Side-chain changes in a nanobody against exodeoxyribonuclease 7 small subunit

The target was the exodeoxyribonuclease 7 small subunit of a Clostridiales bacterium.

Target sequence: MAEKRKKEPEKMTFEEASARLEEIVNTLETGAEPLDKMLALYEEGTALLRRANALLSDAEARVQKVTPEGETVPFEG

Starting nanobody, numbered sequentially along the chain: QVKLEESGGGLVQAGRSLRLSCAASEHTFIFYNVGWFRQAPGKERESVAVINFDGGSTSYADSVKGRFTISRDNAKKTLYLQMNSLKPEDTAVYYCAARLVVRSLFTSWGQGTQVTVSS

Predicted complex (target, then binder):
Amino acid sequence: MAEKRKKEPEKMTFEEASARLEEIVNTLETGAEPLDKMLALYEEGTALLRRANALLSDAEARVQKVTPEGETVPFEG
Amino acid sequence: QVKLEESGGGLVQAGRSLRLSCAASEHTFIFYNVGWFRQAPGKERESVAVINFDGGSTSYADSVKGRFTISRDNAKKTLYLQMNSLKPEDTAVYYCAARLVVRSLFTSWGQGTQVTVSS
């Protein structure tokens, strides 16, 4: 059972979503799983992709708000 | 792991247009930010344009802004570069490249396609 790794995407940190997304993409690219599992992983991957991108976009917006000619805060990627 | 193959290069007269294509081998294409790079003889490879996984964010080198347009078709697993108003300075080998969205480094590269712009 892999349910402990399937946290709702909207509750994940960037690091959690990134780690799971990388695992999924690697699995999809090796092609070792049955078709139904590959399709489920693809669906989970797209949800995580949206989550990770939203977190990146939000972080970028906050950095721009703080530093648009004022103070510079290093963005840690 | 995603494999990339460029096409559409060739010899073209200055002022004319050319469209490059880059075909990806895997349906995982949608998880990647992708871009075009170029290398002229005797120069270092430089970034030309990058587009994020969903097409919502693009960036361009200053030298090509207003002339080149990057786009992607995720259903066809293909990246494009429309190159208008070509100049002799655009002569280079053009490469497509991919990086996973959560990564900073491009790790998958095509073999390149030659673009030569004559006056």

All structures and binding effects described here were predicted by computation, and none was measured in a laboratory.

The first candidate carried F53→Y in the nanobody's CDR2 loop and V101→L in CDR3. F53 had rested against target L49 and N53, and V101 against L49. The pair was predicted to be neutral, so the starting design remained the parent sequence. Tyrosine kept the same partners and leucine also reached target A52, N53 and L56, while binder F31 lost target T46.

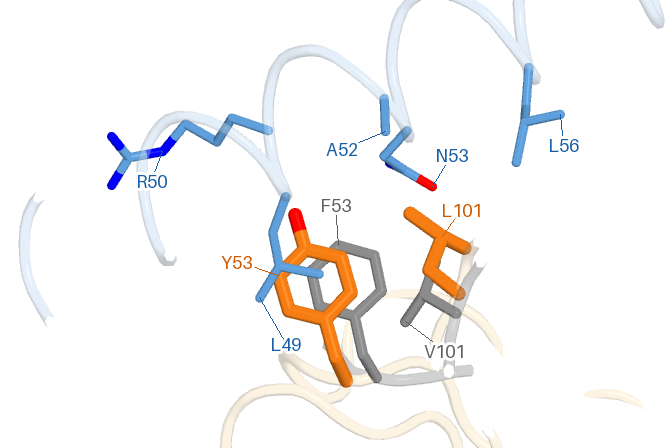
F53→Y and V101→L near target L49, A52, N53 and L56, with old side chains gray, new ones orange and target residues blue. Dashes in these pictures mark polar contacts in a single prediction; only those that persist from model to model count as bonds in the text.

The next candidate had V101→L alone, lengthening the side chain that touched target L49. Predicted affinity held steady, and the change was not kept. Leucine again extended to target A52, N53 and L56, so covering more of this helix was evidently not enough to help.

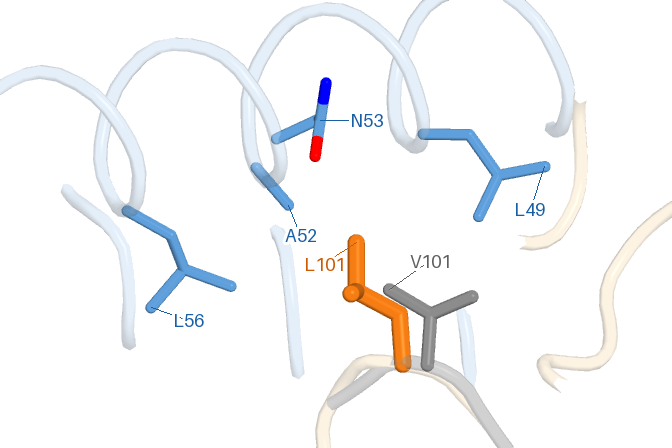
V101→L beside target L49, A52, N53 and L56.

T28→N in CDR1 was combined with L100→F in CDR3. T28 had touched target V25 and L28 and hydrogen-bonded to E29, while L100 lay against target E22 and V25. By the model, this candidate was far less likely to bind, and it could not be placed reliably on the target. A more polar side chain or a bulky ring may have fitted poorly around V25, but the two effects could not be separated.

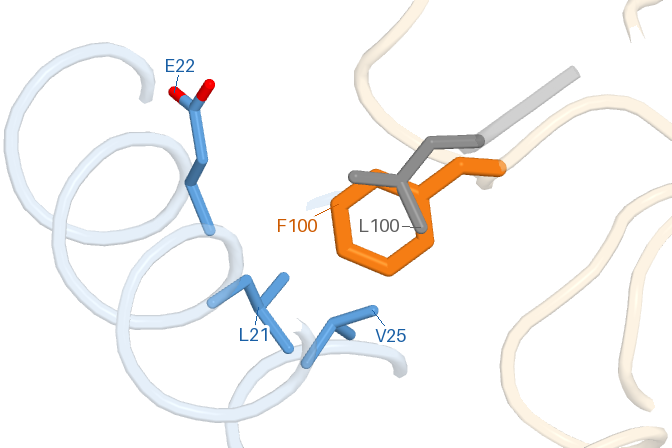
L100→F near target L21, E22 and V25.

L100→D and V102→S made CDR3 more polar, replacing the leucine beside target E22 and V25 and the valine against target F14 and S18. Predicted affinity fell sharply, and no dependable complex emerged. Aspartate would bring a negative charge close to E22, and serine would offer F14 little nonpolar surface; either could have contributed.

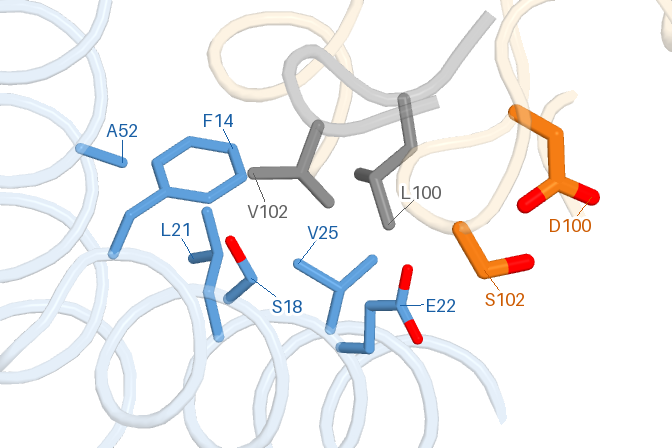
L100→D and V102→S, laid onto the parent's pose, near target F14, S18, E22 and V25.

Another candidate paired T28→N with F31→V in CDR1. T28 had bonded to target E29, and the F31 ring had nestled among target L21, V25, L28, Y42, G45, T46 and L49. The changes were predicted to be strongly deleterious, leaving the binding position uncertain. Valine was probably too short to fill the space between the helices, although T28→N may also have been responsible.

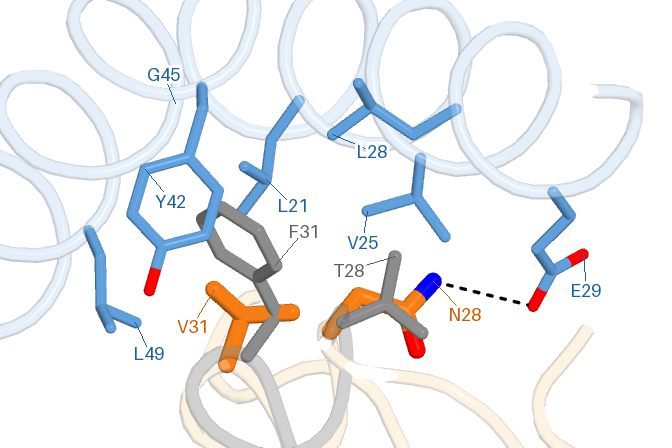
T28→N and F31→V among target L21, V25, L28, E29, Y42 and L49.

F53→W enlarged the ring against target L49 and N53, while L100→S shortened the side chain against target E22 and V25. Together they were predicted to diminish binding. Tryptophan retained only L49, and serine made no lasting contact with the target. Both positions had given up packing, and either loss might explain the result.

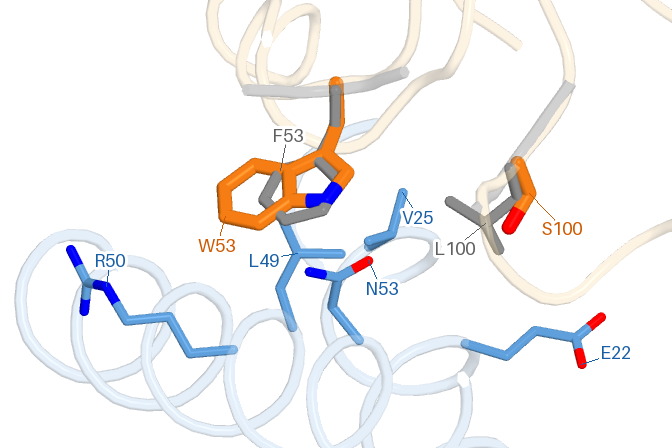
F53→W and L100→S with target E22, V25, L49 and N53.

S59→R placed a positive charge in CDR2, where serine had no persistent target partner. The change was predicted to be neutral and was left behind. Arginine found no regular partner either, which suggested that the position lay outside the interface.

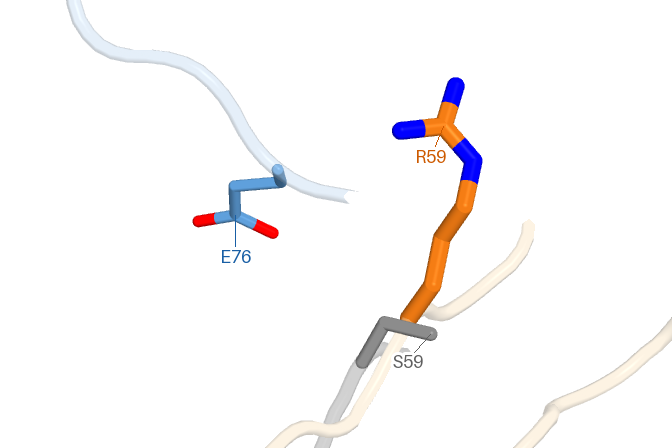
S59→R with target E76.

F31→W was tried with V101→R. F31 had sat between the target helices bearing V25 and Y42, and V101 had touched target L49. The candidate was much less likely to bind, by the model, and its placement was unreliable. Tryptophan may have overfilled the F31 site, or arginine's charge may have suited the nonpolar surface at L49 poorly.

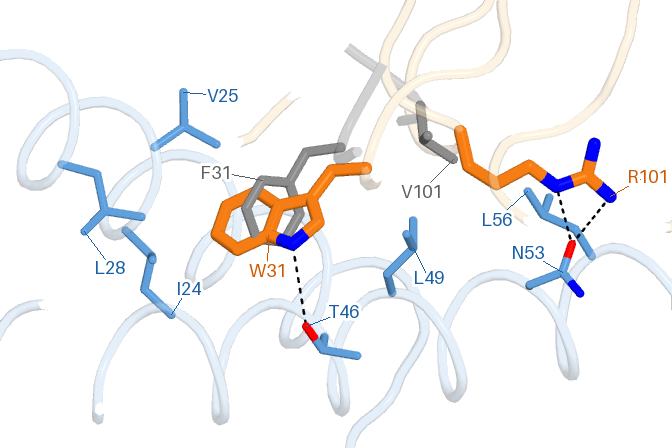
F31→W and V101→R near target V25, L28, T46, L49 and N53.

Y32→F removed the hydroxyl from a CDR1 residue that touched target V25 and hydrogen-bonded to E29. Predicted affinity fell. The ring still met V25, but the hydrogen bond disappeared, and neighboring binder F31 lost target L21 and T46. The hydroxyl probably helped both to engage E29 and to seat the loop.

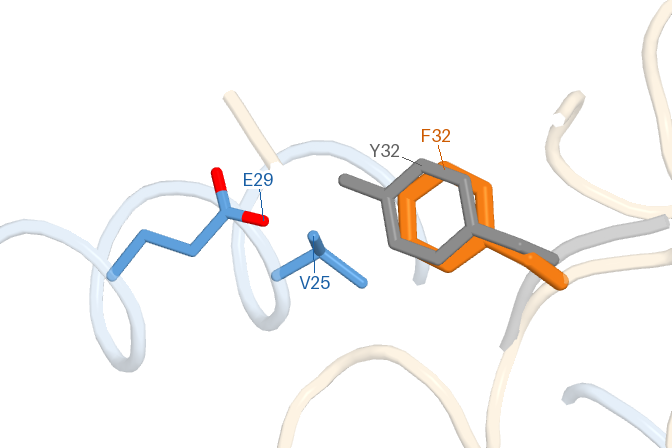
Y32→F beside target V25 and E29.

V102→M put a longer, flexible side chain where valine had touched target F14 and S18. This was predicted to boost binding, and the candidate became the parent sequence. Methionine kept those partners and reached target A17, L21 and A52. The nanobody shifted, and its R103 gained a hydrogen bond to target S18. Valine had apparently left a largely hydrophobic recess underfilled.

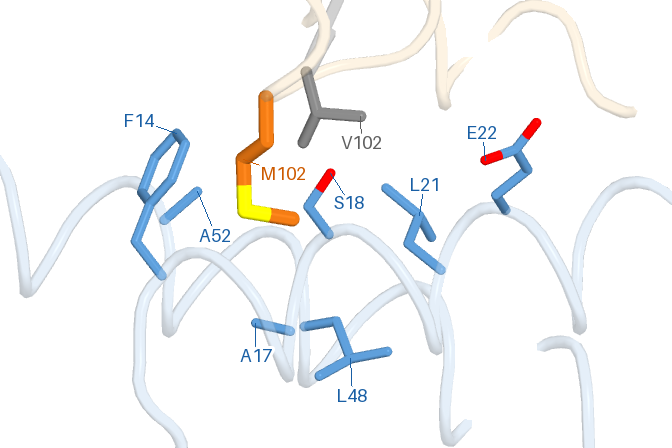
V102→M among target F14, A17, S18, L21 and A52.

M102→F and R103→K came together in CDR3. M102 had contacted target F14, A17, S18, L21 and A52, while R103 had a hydrogen bond to target S18 and a salt bridge with E22. Predicted affinity rose, and both changes entered the parent sequence. Phenylalanine kept methionine's partners, and lysine preserved the salt bridge without the bond to S18. A rigid ring may have filled the recess more snugly, but neither change could be credited alone.

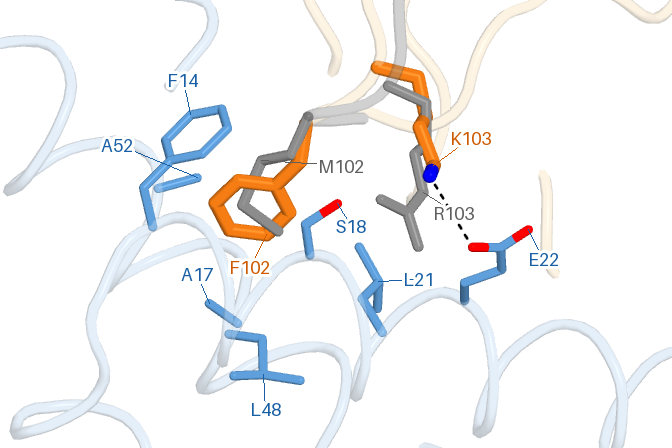
M102→F and R103→K near target F14, A17, S18, L21, E22 and A52.

I30→A in CDR1 accompanied F53→Y. I30 had leaned on target Y42, and F53 on target L49 and N53. The combination was predicted to diminish binding greatly. Tyrosine held its predecessor's contacts, but alanine only grazed target Y42 and L49. The nanobody moved, its F31 losing target L21 and T46 and its L100 losing V25, so the disturbance seemed to spread across the interface.

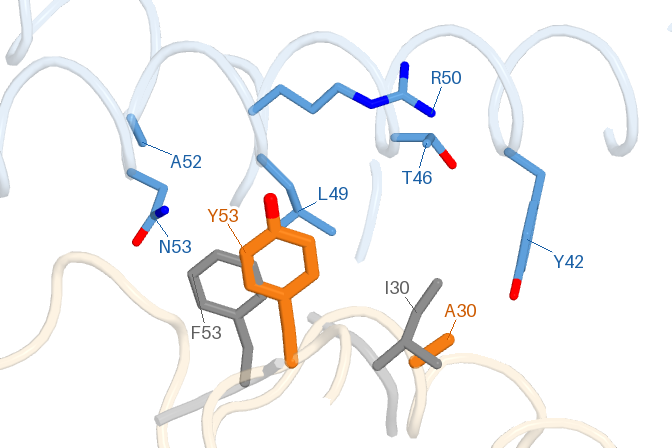
I30→A and F53→Y near target Y42, L49 and N53.

V101→L was then made in the current parent sequence, where valine touched target L49 and A52. Here the change was predicted to be deleterious. Leucine added target N53 and L56, but the nanobody shifted and its F102 lost target A17. Extra bulk that had been tolerated beside V102 perhaps interfered with the seating of the larger phenylalanine.

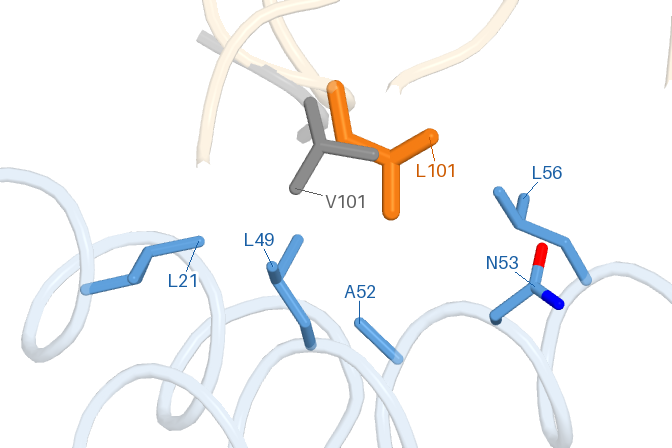
V101→L with target L21, L49, A52, N53 and L56.

F53→L exchanged the ring against target L49 and N53 for a branched aliphatic group. Predicted affinity dropped steeply. Leucine kept L49 but not N53, and binder V101 also lost L49. A ring of phenylalanine's size probably spanned this stretch of helix and supported the adjacent CDR3 packing in a way leucine could not.

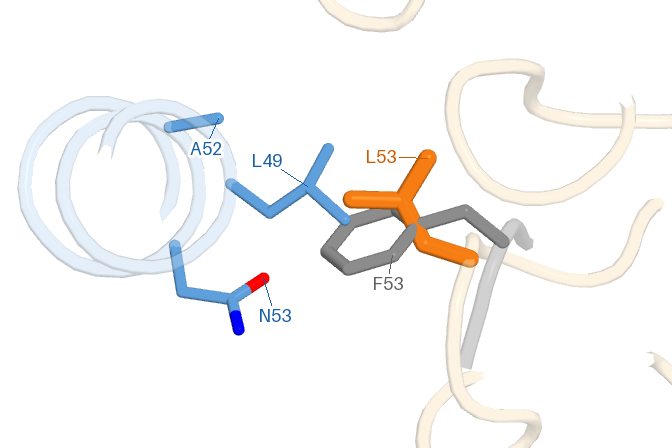
F53→L beside target L49, A52 and N53.

T28→P was coupled with V101→L. Threonine had met target V25 and L28 and bonded to E29, and valine had touched target L49 and A52. By the model, binding became far less likely, with no trustworthy arrangement of the complex. Because V101→L alone had cost less, proline probably added to the damage: it lacks a hydrogen-bond donor and restricts the backbone.

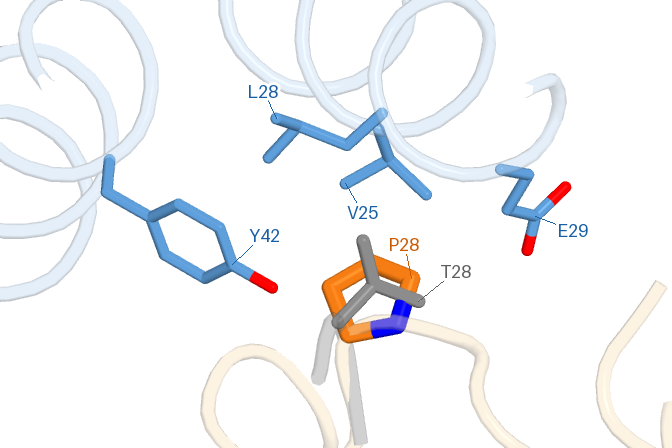
T28→P near target V25, L28, E29 and Y42.

S59→R was revisited in the current parent sequence, whose serine still had no stable target contact. Predicted affinity was essentially unchanged, and serine was retained. Arginine again formed no lasting interaction, presumably being too far from the bound surface.

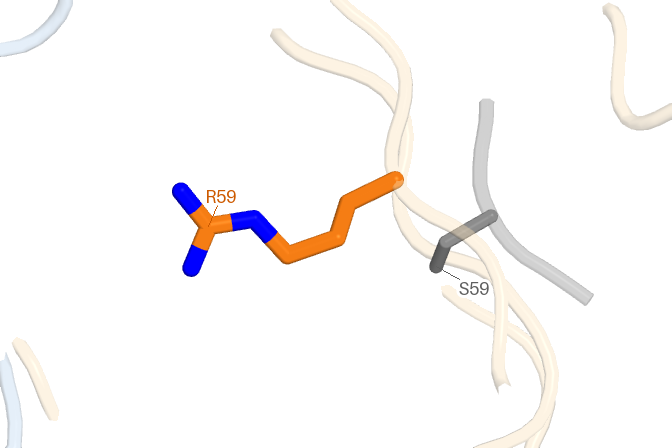
S59→R, with no target residue close enough to be drawn.

Y32→K and L100→I altered two residues that touched target V25; Y32 had also bonded to target E29, and L100 had met E22. This candidate was less likely to bind, by the model. Lysine formed a salt bridge with E29 but gave up V25, while isoleucine kept leucine's partners and added target L21. The charge pair may not have repaid the loss of the ring, though isoleucine's different branching could also have mattered.

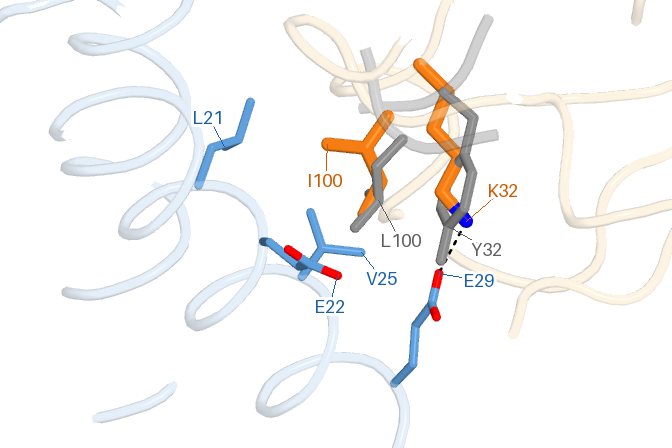
Y32→K and L100→I near target L21, E22, V25 and E29.

F102→V was joined by S104→P in CDR3. F102 had filled the recess at target F14, A17, S18, L21 and A52, whereas S104 had no consistent partner. The pair was predicted to be deleterious. Valine reached only F14 and S18, and proline stayed clear of the target. The result fitted a preference for a large residue at binder position 102, although proline might also have strained the loop.

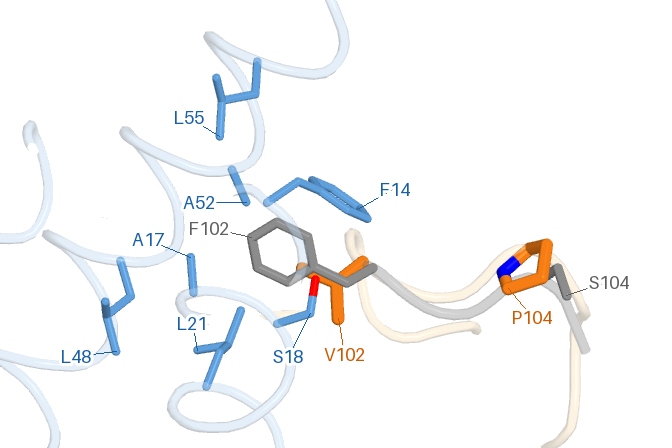
F102→V and S104→P near target F14, A17, S18, L21 and A52.

I30→A was made by itself, trimming the side chain that lay against target Y42. Predicted affinity fell, and the parent sequence stood. Alanine merely brushed target Y42 and L49, suggesting that isoleucine's bulk was useful. The decline was smaller than with F53→Y alongside, so that tyrosine may have carried a cost in this background.

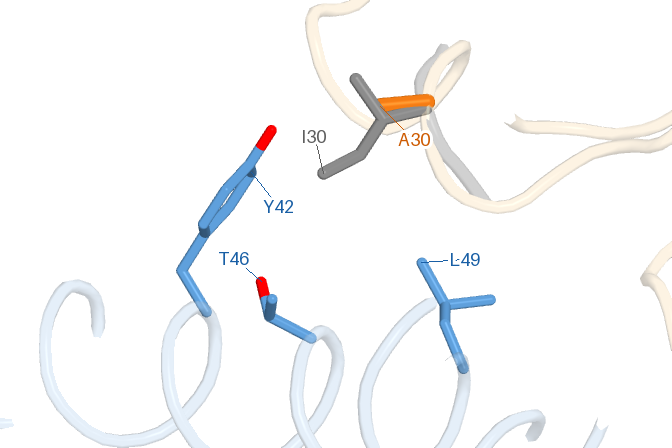
I30→A beside target Y42, T46 and L49.

The best design overall differed from the start by V102→F and R103→K. It was predicted to be far more likely to bind, with moderate confidence in the modelled interface.

Final sequence: QVKLEESGGGLVQAGRSLRLSCAASEHTFIFYNVGWFRQAPGKERESVAVINFDGGSTSYADSVKGRFTISRDNAKKTLYLQMNSLKPEDTAVYYCAARLVFKSLFTSWGQGTQVTVSS

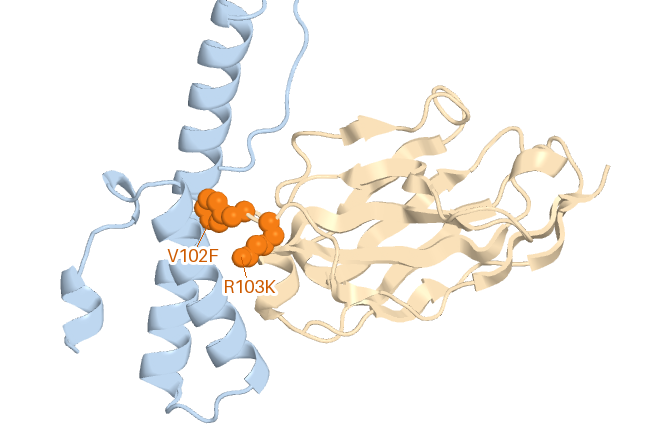
The whole final complex, with the target pale blue, the binder pale orange and side chains that differ from the start as orange spheres.

The predictions favored a binder that filled the hydrophobic surface between the target's helices. Binder position 102 did best with methionine or phenylalanine reaching target F14, A17, L21 and A52. F31 occupied the site lined by target L21, V25, L28, Y42 and L49, although its replacements were only tested alongside other changes. Around these, the preferred binder residues were isoleucine at 30 against target Y42, phenylalanine at 53 across L49 and N53, leucine at 100 against V25, and a compact valine at 101 against L49 and A52.

At the acidic edge, the predictions favored keeping binder T28 and Y32, which combined nonpolar contact with hydrogen bonds to target E29, and a positive side chain at 103 for target E22. Arginine at binder position 59 offered nothing. The changes to avoid were shrinking binder residues 30 or 53, removing the Y32 hydroxyl, and enlarging 101 beside F102. Combinations that replaced T28 or F31, or put polar side chains at 100 to 102 in the binder, also fared poorly in the predictions.